The starting design was a 69-residue minibinder set against a MOSC domain-containing protein from Alphaproteobacteria. Every structure and binding effect described here was computed, and none was measured.

Target sequence: MSSKAMGQETLDLGETMLPDRSAPPERKRALRLTGSATALYRTSGSGFETSQVPALELGFDGLAGDRHGGLTRRAGGREPWYKRGTEIRNERQVSLLSAEELGETAEILGIDEIRPEWVGANLLIAGIARLTFLPPRTLLMFEGGVTLKIDGDNAPCRAAGHAVARHYAGRADIPFAYVRAAKHRRGLVGWVEKPGRIEAGEAFEARVPEQWIYGS

Starting binder: GKEFVIDFGVDLEDMSEDEIFDRAELYIKNNPEEFKLSPDVEDISFTILSVDPDEKTVDIFITNDSFQQ

Computed backbone of the complex, before any changes:
């Protein structure tokens, strides 16, 4: 039995794509993974860098006093379908970095390390391979009761590259090289689905949703 | 014509030229005042001058018939 026509024609991709009515799109099963927030960070002022803290207190509006906190945010270039300044849901309240991916980026750059606070992290995550590829709607359910919900990846920028370069004299190449080295290794942004307190070292279960790859 | 910069804040490196053009056109249509254009503008005449994936910006050149002051 043929399925209904799936996948509306994509806008102007060079050819019209019609859905295959005989089969559903590619499916990836749901996963349950285990990880931990080995270190936690927040701003100590108005700057880009963060400082390590023993715990994060999280409300529905994220971290109190953090510049990325709030129930809403203002649309910008990420949302060209809205006028700039349009008030929208804030799904970018916290930033998460992978210890494994930071190590890989440092290795690619030929430097000893990249510290999470240099690049504005809130949580350093260990135990999840390829953290940056976790899909939207993944839940990170912390043992203490907090749930963070993933929005998507946090694209690397030259500003973060400059932040790293400040710690490596003679490496004027790093600001440019960082963007390439950190591609798909710059971690995630997300928001607080269930408030509470996260303690440094706290473990969590990641619930990766089943995915149907629309248009496949 | 006039040159402008759009800061998209997303990774542009894997986007096709057509995709970047479509994003720029949509941004301009939704924010015409930033480009000295009438809020009623229907057709936008512009070209992509350069893409800077490190800054996540796109330089454009708008050649519309008229601009507002």
């Amino acid at each position: 039995m043929s399925s209904k026509a799936m996948g509306q024609e994509t806008l102007d991709l060079g050819e019209t794509m019609l859905p295959d009515r005989s089969a559903p799109p590619e499916r990836k099963r749901a996963l349950r993974l285990t990880g931990s927030a080995t270190a936690l960070y927040r701003t100590s002022g108005s700057g880009f860098e963060t400082s390590q803290v023993p715990a994060l207190e999280l409300g529905f509006d994220g971290l109190a006093g953090d510049r990325h906190g709030g129930l809403t945010r203002r649309a910008g270039g990420r949302e060209p379908w809205y006028k700039r300044g349009t008030e929208i849901r804030n799904e970018r309240q916290v930033s998460l970095l992978s210890a494994e991916e930071l190590g890989e980026t440092a290795e690619i750059l030929g430097i000893d390390e990249i510290r999470p606070e240099w690049v504005g992290a809130n949580l350093l995550i260990a135990g999840i391979a390829r953290l940056t590829f976790l899909p939207p709607r993944t839940l990170l359910m912390f043992e203490g009761g907090v749930t963070l919900k993933i929005d998507g990846d946090n694209a690397p920028c030259r500003a973060a590259g400059h932040a790293v370069a400040r710690h490596y004299a003679g490496r004027a190449d790093i600001p440019f090289a960082y963007v390439r080295a950190a591609k798909h290794r710059r971690g995630l942004v997300g928001w607080v689905e269930k408030p509470g307190r996260i303690e440094a070292g706290e473990a969590f279960e990641a619930r990766v949703p089943e995915q149907w790859i629309y248009g496949s | 014509g006039k040159e402008f910069v759009i800061d998209f804040g997303v990774d542009l490196e894997d986007m096709s030229e057509d995709e970047i053009f479509d994003r720029a056109e949509l941004y301009i249509k939704n924010n015409p005042e930033e480009f000295k254009l009438s809020p009623d503008v229907e057709d936008i005449s512009f070209t992509i001058l350069s893409v800077d994936p490190d800054e996540k910006t796109v330089d454009i050149f708008i050649t519309n018939d008229s601009f507002q002051q």

The binder sat across two target patches. Its first helix and neighbouring loops covered the target loop from Gly77 to Arg84, while binder residues 52 to 56 met target Ala155 to Arg158, Phe176 and Val179. Acidic binder side chains paired with target Lys83, Arg84, Arg158 and Lys183. Each step below mutated the best design so far, which I call the template.

Step 1 was Asn30 to Ile in the binder's helix, where Asn hydrogen-bonded to the backbone of target Pro80 and leaned on Tyr82. The prediction was affinity-reducing. The variant could not be placed reliably, but a plausible reason is that an Ile side chain cannot make that hydrogen bond.

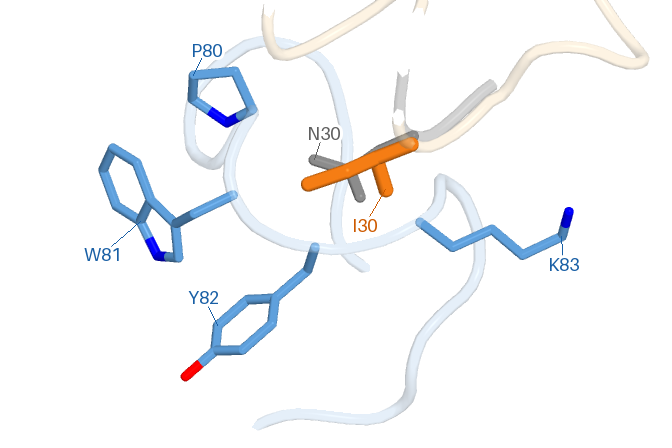
Asn30 to Ile, with the old side chain gray, the new one orange, and target Pro80, Trp81, Tyr82 and Lys83 blue. These views use one predicted model apiece and draw its polar contacts as dashes; the text follows the consensus of the predictions, so the two can differ.

Step 2 combined two strand mutations, Asp7 to Leu and Asp52 to Gln. Asp7 only grazed target Gly77 and Arg84, whereas Asp52 formed a salt bridge with Arg158. When these went into the binder, predicted affinity fell. Leu7 stayed peripheral and Gln52 made no lasting contact, so the lost salt bridge is a reasonable suspect, though it was not tested alone.

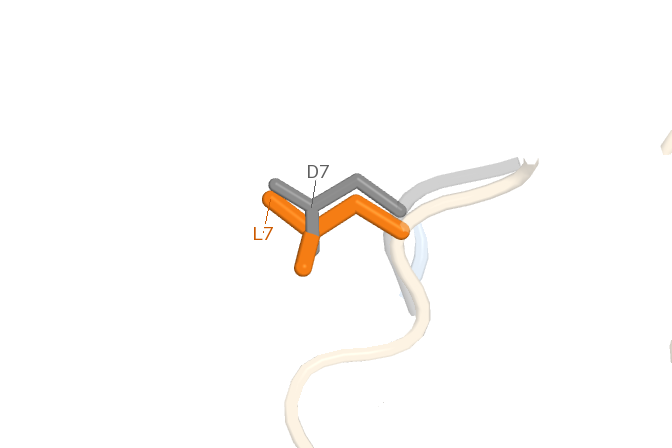
Asp7 to Leu, with no target residue near enough to draw.

Step 3 paired Leu26 to Tyr with Lys56 to Tyr. Helical Leu26 rested on target Pro80 and Trp81; Lys56, in the third strand, touched Ala155 and Cys157 and hydrogen-bonded to the Pro156 backbone. In this variant, modelled recognition of the target about equalled the template's, and the template was kept. Tyr26 had the same partners, and Tyr56 retained the hydrogen bond while touching Ala155, Pro156 and Val179. Elsewhere, binder Phe8 gained contact with Pro80 and Arg23 lost its bond to Gly77, so gains and losses may have cancelled.

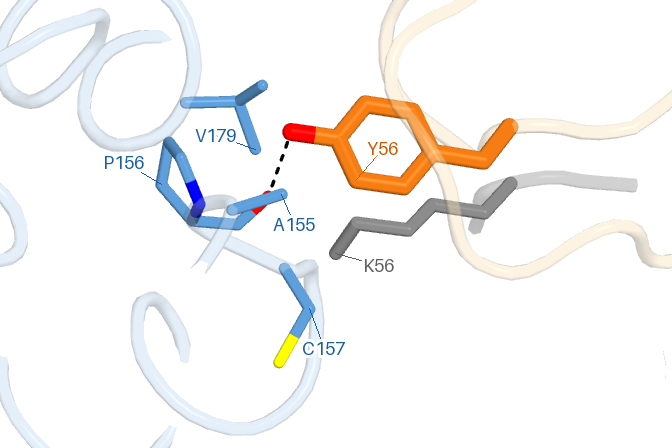
Lys56 to Tyr beside target Ala155, Pro156, Cys157 and Val179.

Step 4 was Gly9 to Gln, at a loop position whose backbone hydrogen-bonded to target Arg78. With this mutation, computed affinity climbed, and the variant became the template. Gln9 lay against Arg78 and bonded to the Gly77 backbone. Adding a side chain that could do both probably outweighed the contact lost between binder Lys56 and target Cys157.

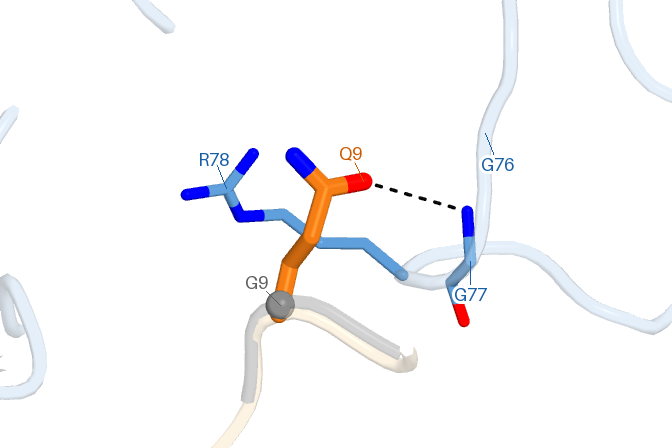
Gly9 to Gln beside target Gly76, Gly77 and Arg78.

Step 5 joined Asp14 to Asn with Lys56 to Ala. Loop residue Asp14 paired with target Lys183, and Lys56 still held Ala155 and the Pro156 backbone. The pair was predicted to be strongly affinity-reducing. No dependable binding geometry emerged; removing the negative charge, shortening residue 56, or both could be responsible.

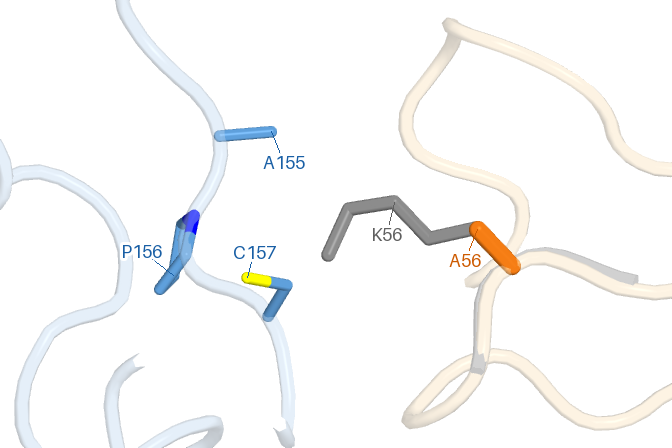
Lys56 to Ala, overlaid on the earlier design's pose, near target Ala155, Pro156 and Cys157.

Step 6 was Asn31 to Asp, just past the helix, where Asn touched target Lys83 and hydrogen-bonded to the Arg84 backbone. With Asp in the binder, expected affinity fell sharply. The pose was uncertain. An acid might seem suited to these basic neighbours, but Asp lacks the amide hydrogen donor that the backbone bond may have required.

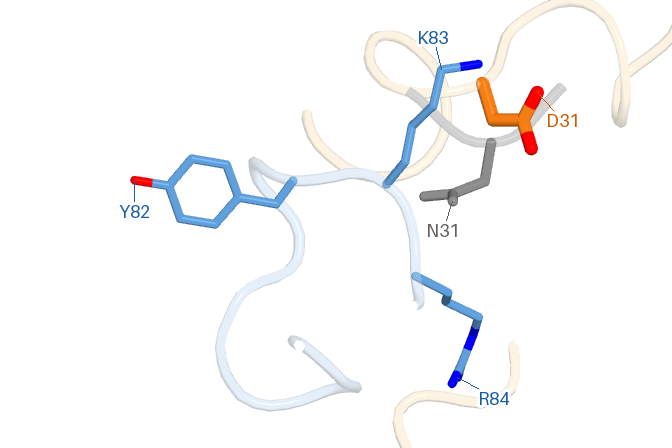
Asn31 to Asp beside target Tyr82, Lys83 and Arg84.

Step 7 combined Val5 to Thr with Asp54 to Gln. Val5, in the first strand, had no regular target partner, while loop residue Asp54 lay against target Arg158 in a salt bridge. Predicted recognition improved over the template, and both mutations were carried forward. Thr5 stayed out of the interface, while Gln54 touched Arg158, Phe176 and Val179 and bonded to the Phe176 backbone. That amide bond offers a possible explanation, although this step did not separate the two mutations.

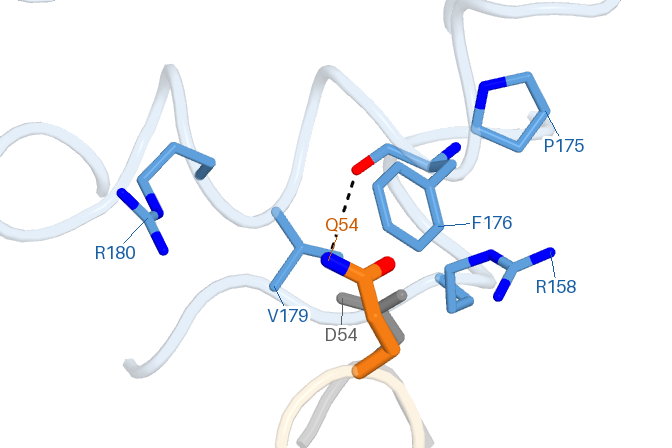
Asp54 to Gln among target Arg158, Pro175, Phe176, Val179 and Arg180.

Step 8 brought Asp18 to Ser in the helix and Asp59 to Glu in the third strand, neither at a position that consistently met the target. Where these were made, modelled affinity climbed, and both joined the template. The new residues also lacked steady contacts, so the interface does not explain the gain.

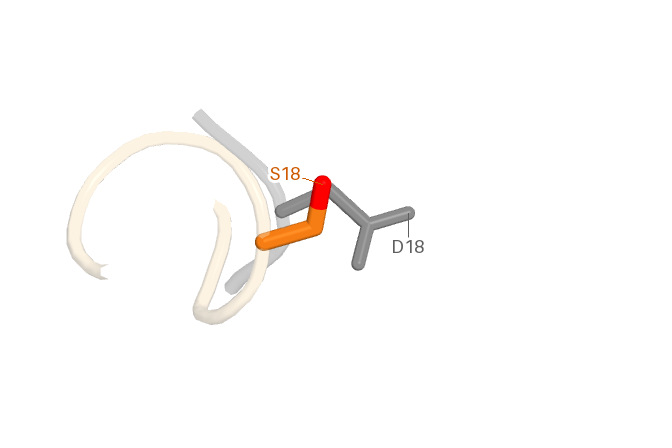
Asp18 to Ser, with no target residue within drawing range.

Step 9 paired two loop mutations, Asn31 to Phe and Glu55 to Asp. Asn31 engaged target Lys83 and the Arg84 backbone, and Glu55 rested on Arg158. The computed effect was strongly affinity-reducing. There was no trustworthy pose to inspect. Like Asp, Phe lacks the Asn amide, which fits step 6, but shortening residue 55 may also have mattered.

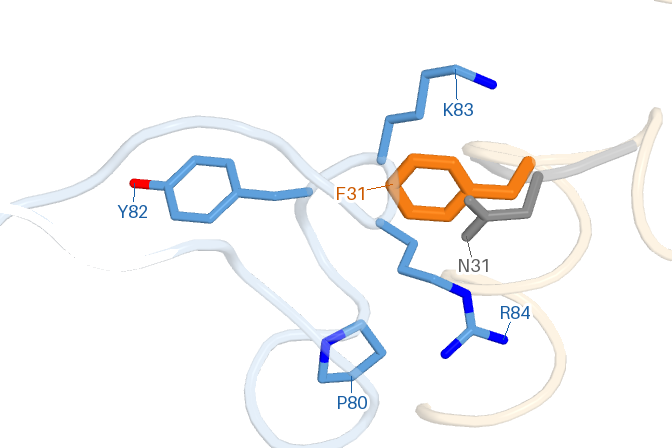
Asn31 to Phe, overlaid on the earlier design's pose, near target Pro80, Tyr82, Lys83 and Arg84.

Step 10 was Pro53 to Thr, at a loop position that just brushed target Val179. When Thr went in, predicted affinity roughly held, and the template stayed unchanged. Thr brushed Val179 as lightly, suggesting that this side chain contributed little.

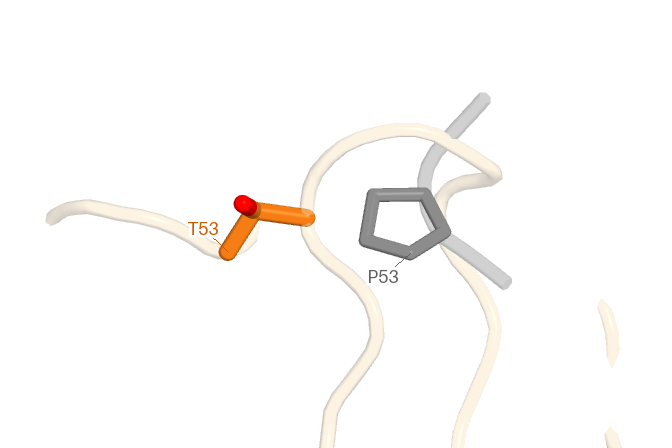
Pro53 to Thr, with no target residue close enough to show.

Step 11 was Arg23 to Tyr in the helix. Arg hydrogen-bonded to the backbones of target Gly77 and Arg78 and touched Pro80. In the Tyr variant, modelled recognition was poorer than in the template. The ring lay against Pro80 and Trp81 but made neither bond, so the extra packing apparently could not replace arginine's hydrogen donors.

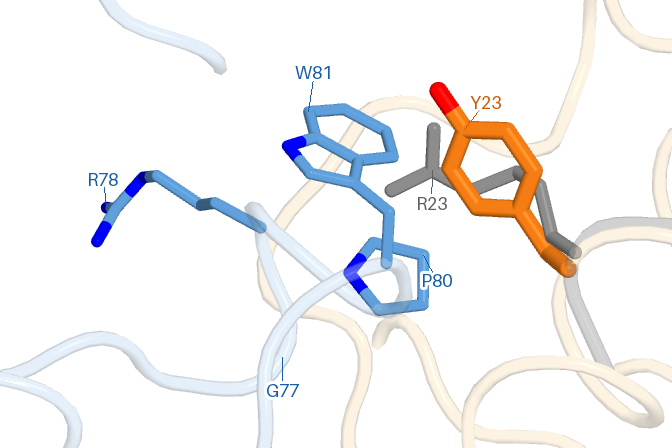
Arg23 to Tyr beside target Gly77, Arg78, Pro80 and Trp81.

Step 12 combined Glu13 to Asp with Tyr27 to Val. Loop residue Glu13 paired with target Lys183, and helical Tyr27 covered Pro80 and hydrogen-bonded to Arg84. With both made, expected affinity dropped steeply. Asp13 kept the salt bridge, whereas Val27 touched Pro80 without reaching Arg84. Binder Asn30 also lost a bond to the Trp81 backbone, though Gln9 gained packing against Gly77. The missing hydrogen bonds may explain the drop, but neither mutation was isolated.

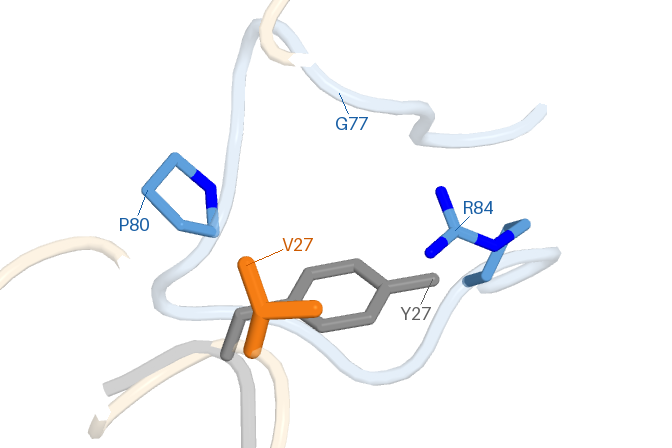
Tyr27 to Val beside target Gly77, Pro80 and Arg84.

Step 13 was Gln54 to Glu, where Gln touched target Arg158, Phe176 and Val179 and bonded to the Phe176 backbone. The mutation came out as affinity-reducing in the prediction. Glu kept the packing and gained a salt bridge with Arg158, but lost the backbone bond. Because the two side chains are nearly the same shape, this suggests that a donor was worth more here than a charge pair, consistent with step 7.

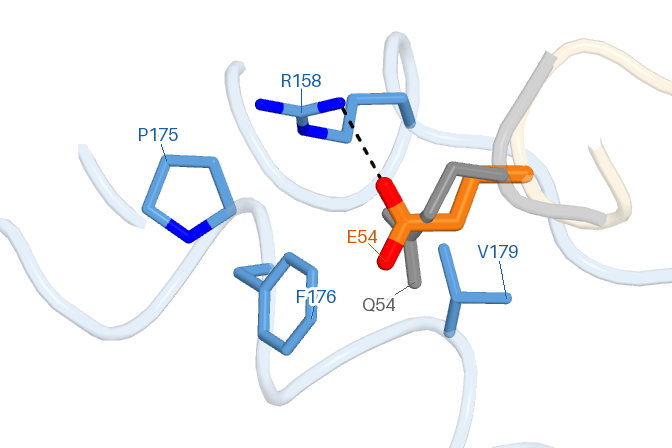
Gln54 to Glu among target Arg158, Pro175, Phe176 and Val179.

Step 14 paired Glu13 to Lys with Gln54 to Leu, changing a partner of target Lys183 and the residue bonded to the Phe176 backbone. When these went into the binder, computed affinity fell a long way. Lys13 only skimmed Arg180 and Lys183, both positive like itself. Leu54 kept the packing and made a main-chain bond to Arg158, but lost the Phe176 bond. Charge repulsion and the missing amide may both have hurt, despite extra contacts from binder Lys56.

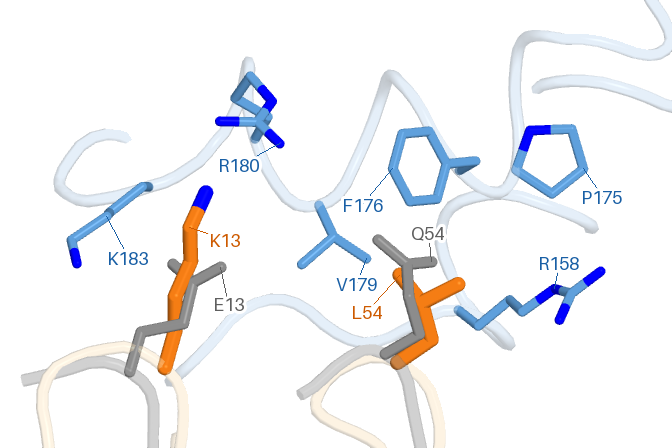
Gln54 to Leu and Glu13 to Lys, with target Arg158, Phe176, Val179, Arg180 and Lys183.

Step 15 combined Glu34 to Ala with Lys56 to Arg. Loop residue Glu34 formed a salt bridge with target Arg84, and Lys56 met Ala155 and the Pro156 backbone. This variant's predicted recognition was poorer than the template's. Ala34 lost contact, while Arg56 bonded to the Ala155 backbone, touched Cys157 and came close to target Arg78. Losing an attraction while adding a repulsion probably outweighed the contacts gained by binder Tyr27 and Gln54.

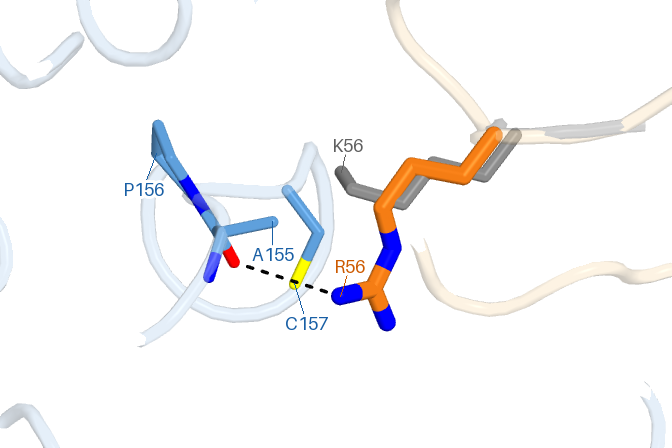
Lys56 to Arg beside target Ala155, Pro156 and Cys157.

Step 16 brought Arg23 to Lys and Lys56 to Leu. Both original residues bonded to target backbone, Arg23 at Gly77 and Arg78, and Lys56 at Pro156. Where these were made, modelled affinity declined. Lys23 only rested on Pro80, and Leu56 on Ala155 and Cys157. Binder Gln9 and Asn30 also lost bonds to the target backbone, and new contacts from Gln9, Tyr27 and Gln54 apparently did not compensate.

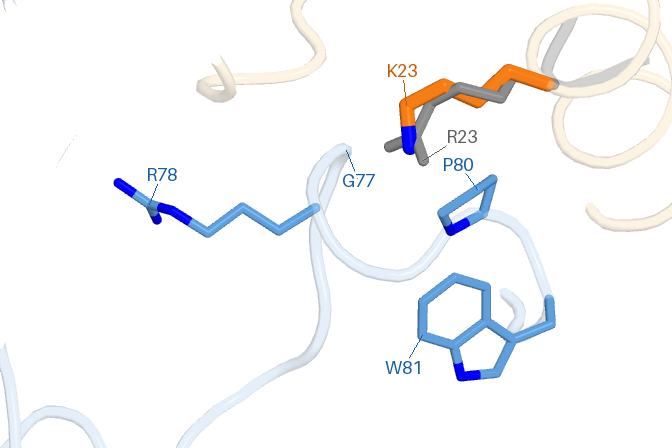
Arg23 to Lys beside target Gly77, Arg78, Pro80 and Trp81.

The best design was the template from step 8, carrying Val5 to Thr, Gly9 to Gln, Asp18 to Ser, Asp54 to Gln and Asp59 to Glu. It was predicted to bind far better than the start, with a confidently modelled interface.

Final binder: GKEFTIDFQVDLEDMSESEIFDRAELYIKNNPEEFKLSPDVEDISFTILSVDPQEKTVEIFITNDSFQQ

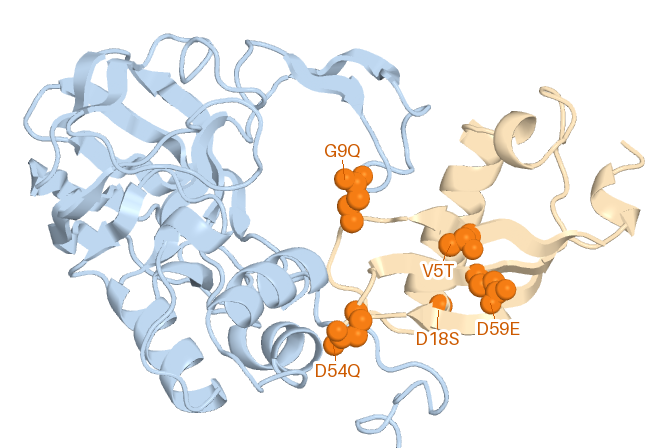
The final complex, with the target pale blue, the binder pale orange, and side chains that differ from the start as orange spheres.

For this target, the predictions favored side chains that hydrogen-bond to its exposed backbone while packing alongside it. On the binder, that meant Gln9, Arg23, Asn30 and Asn31 along the target's Gly77 to Arg84 loop, and Gln54 at Phe176. Binder Phe8, Leu26 and Tyr27 supplied nonpolar surface around target Pro80, with Tyr27 also reaching Arg84. At position 56, both Lys and Tyr kept the Pro156 bond, though replacements there were only tried in pairs.

The favored design also had acids at binder positions 11, 13 and 14 facing target Lys183, and at 33 and 34 facing Lys83 and Arg84. The predictions argued against trading backbone-binding side chains for hydrophobic ones and, less directly, against removing those acids or bringing positive charge close to Arg78 or Lys183. They also disfavored acids at 31 and 54, where a neutral amide did better despite the basic target residues nearby.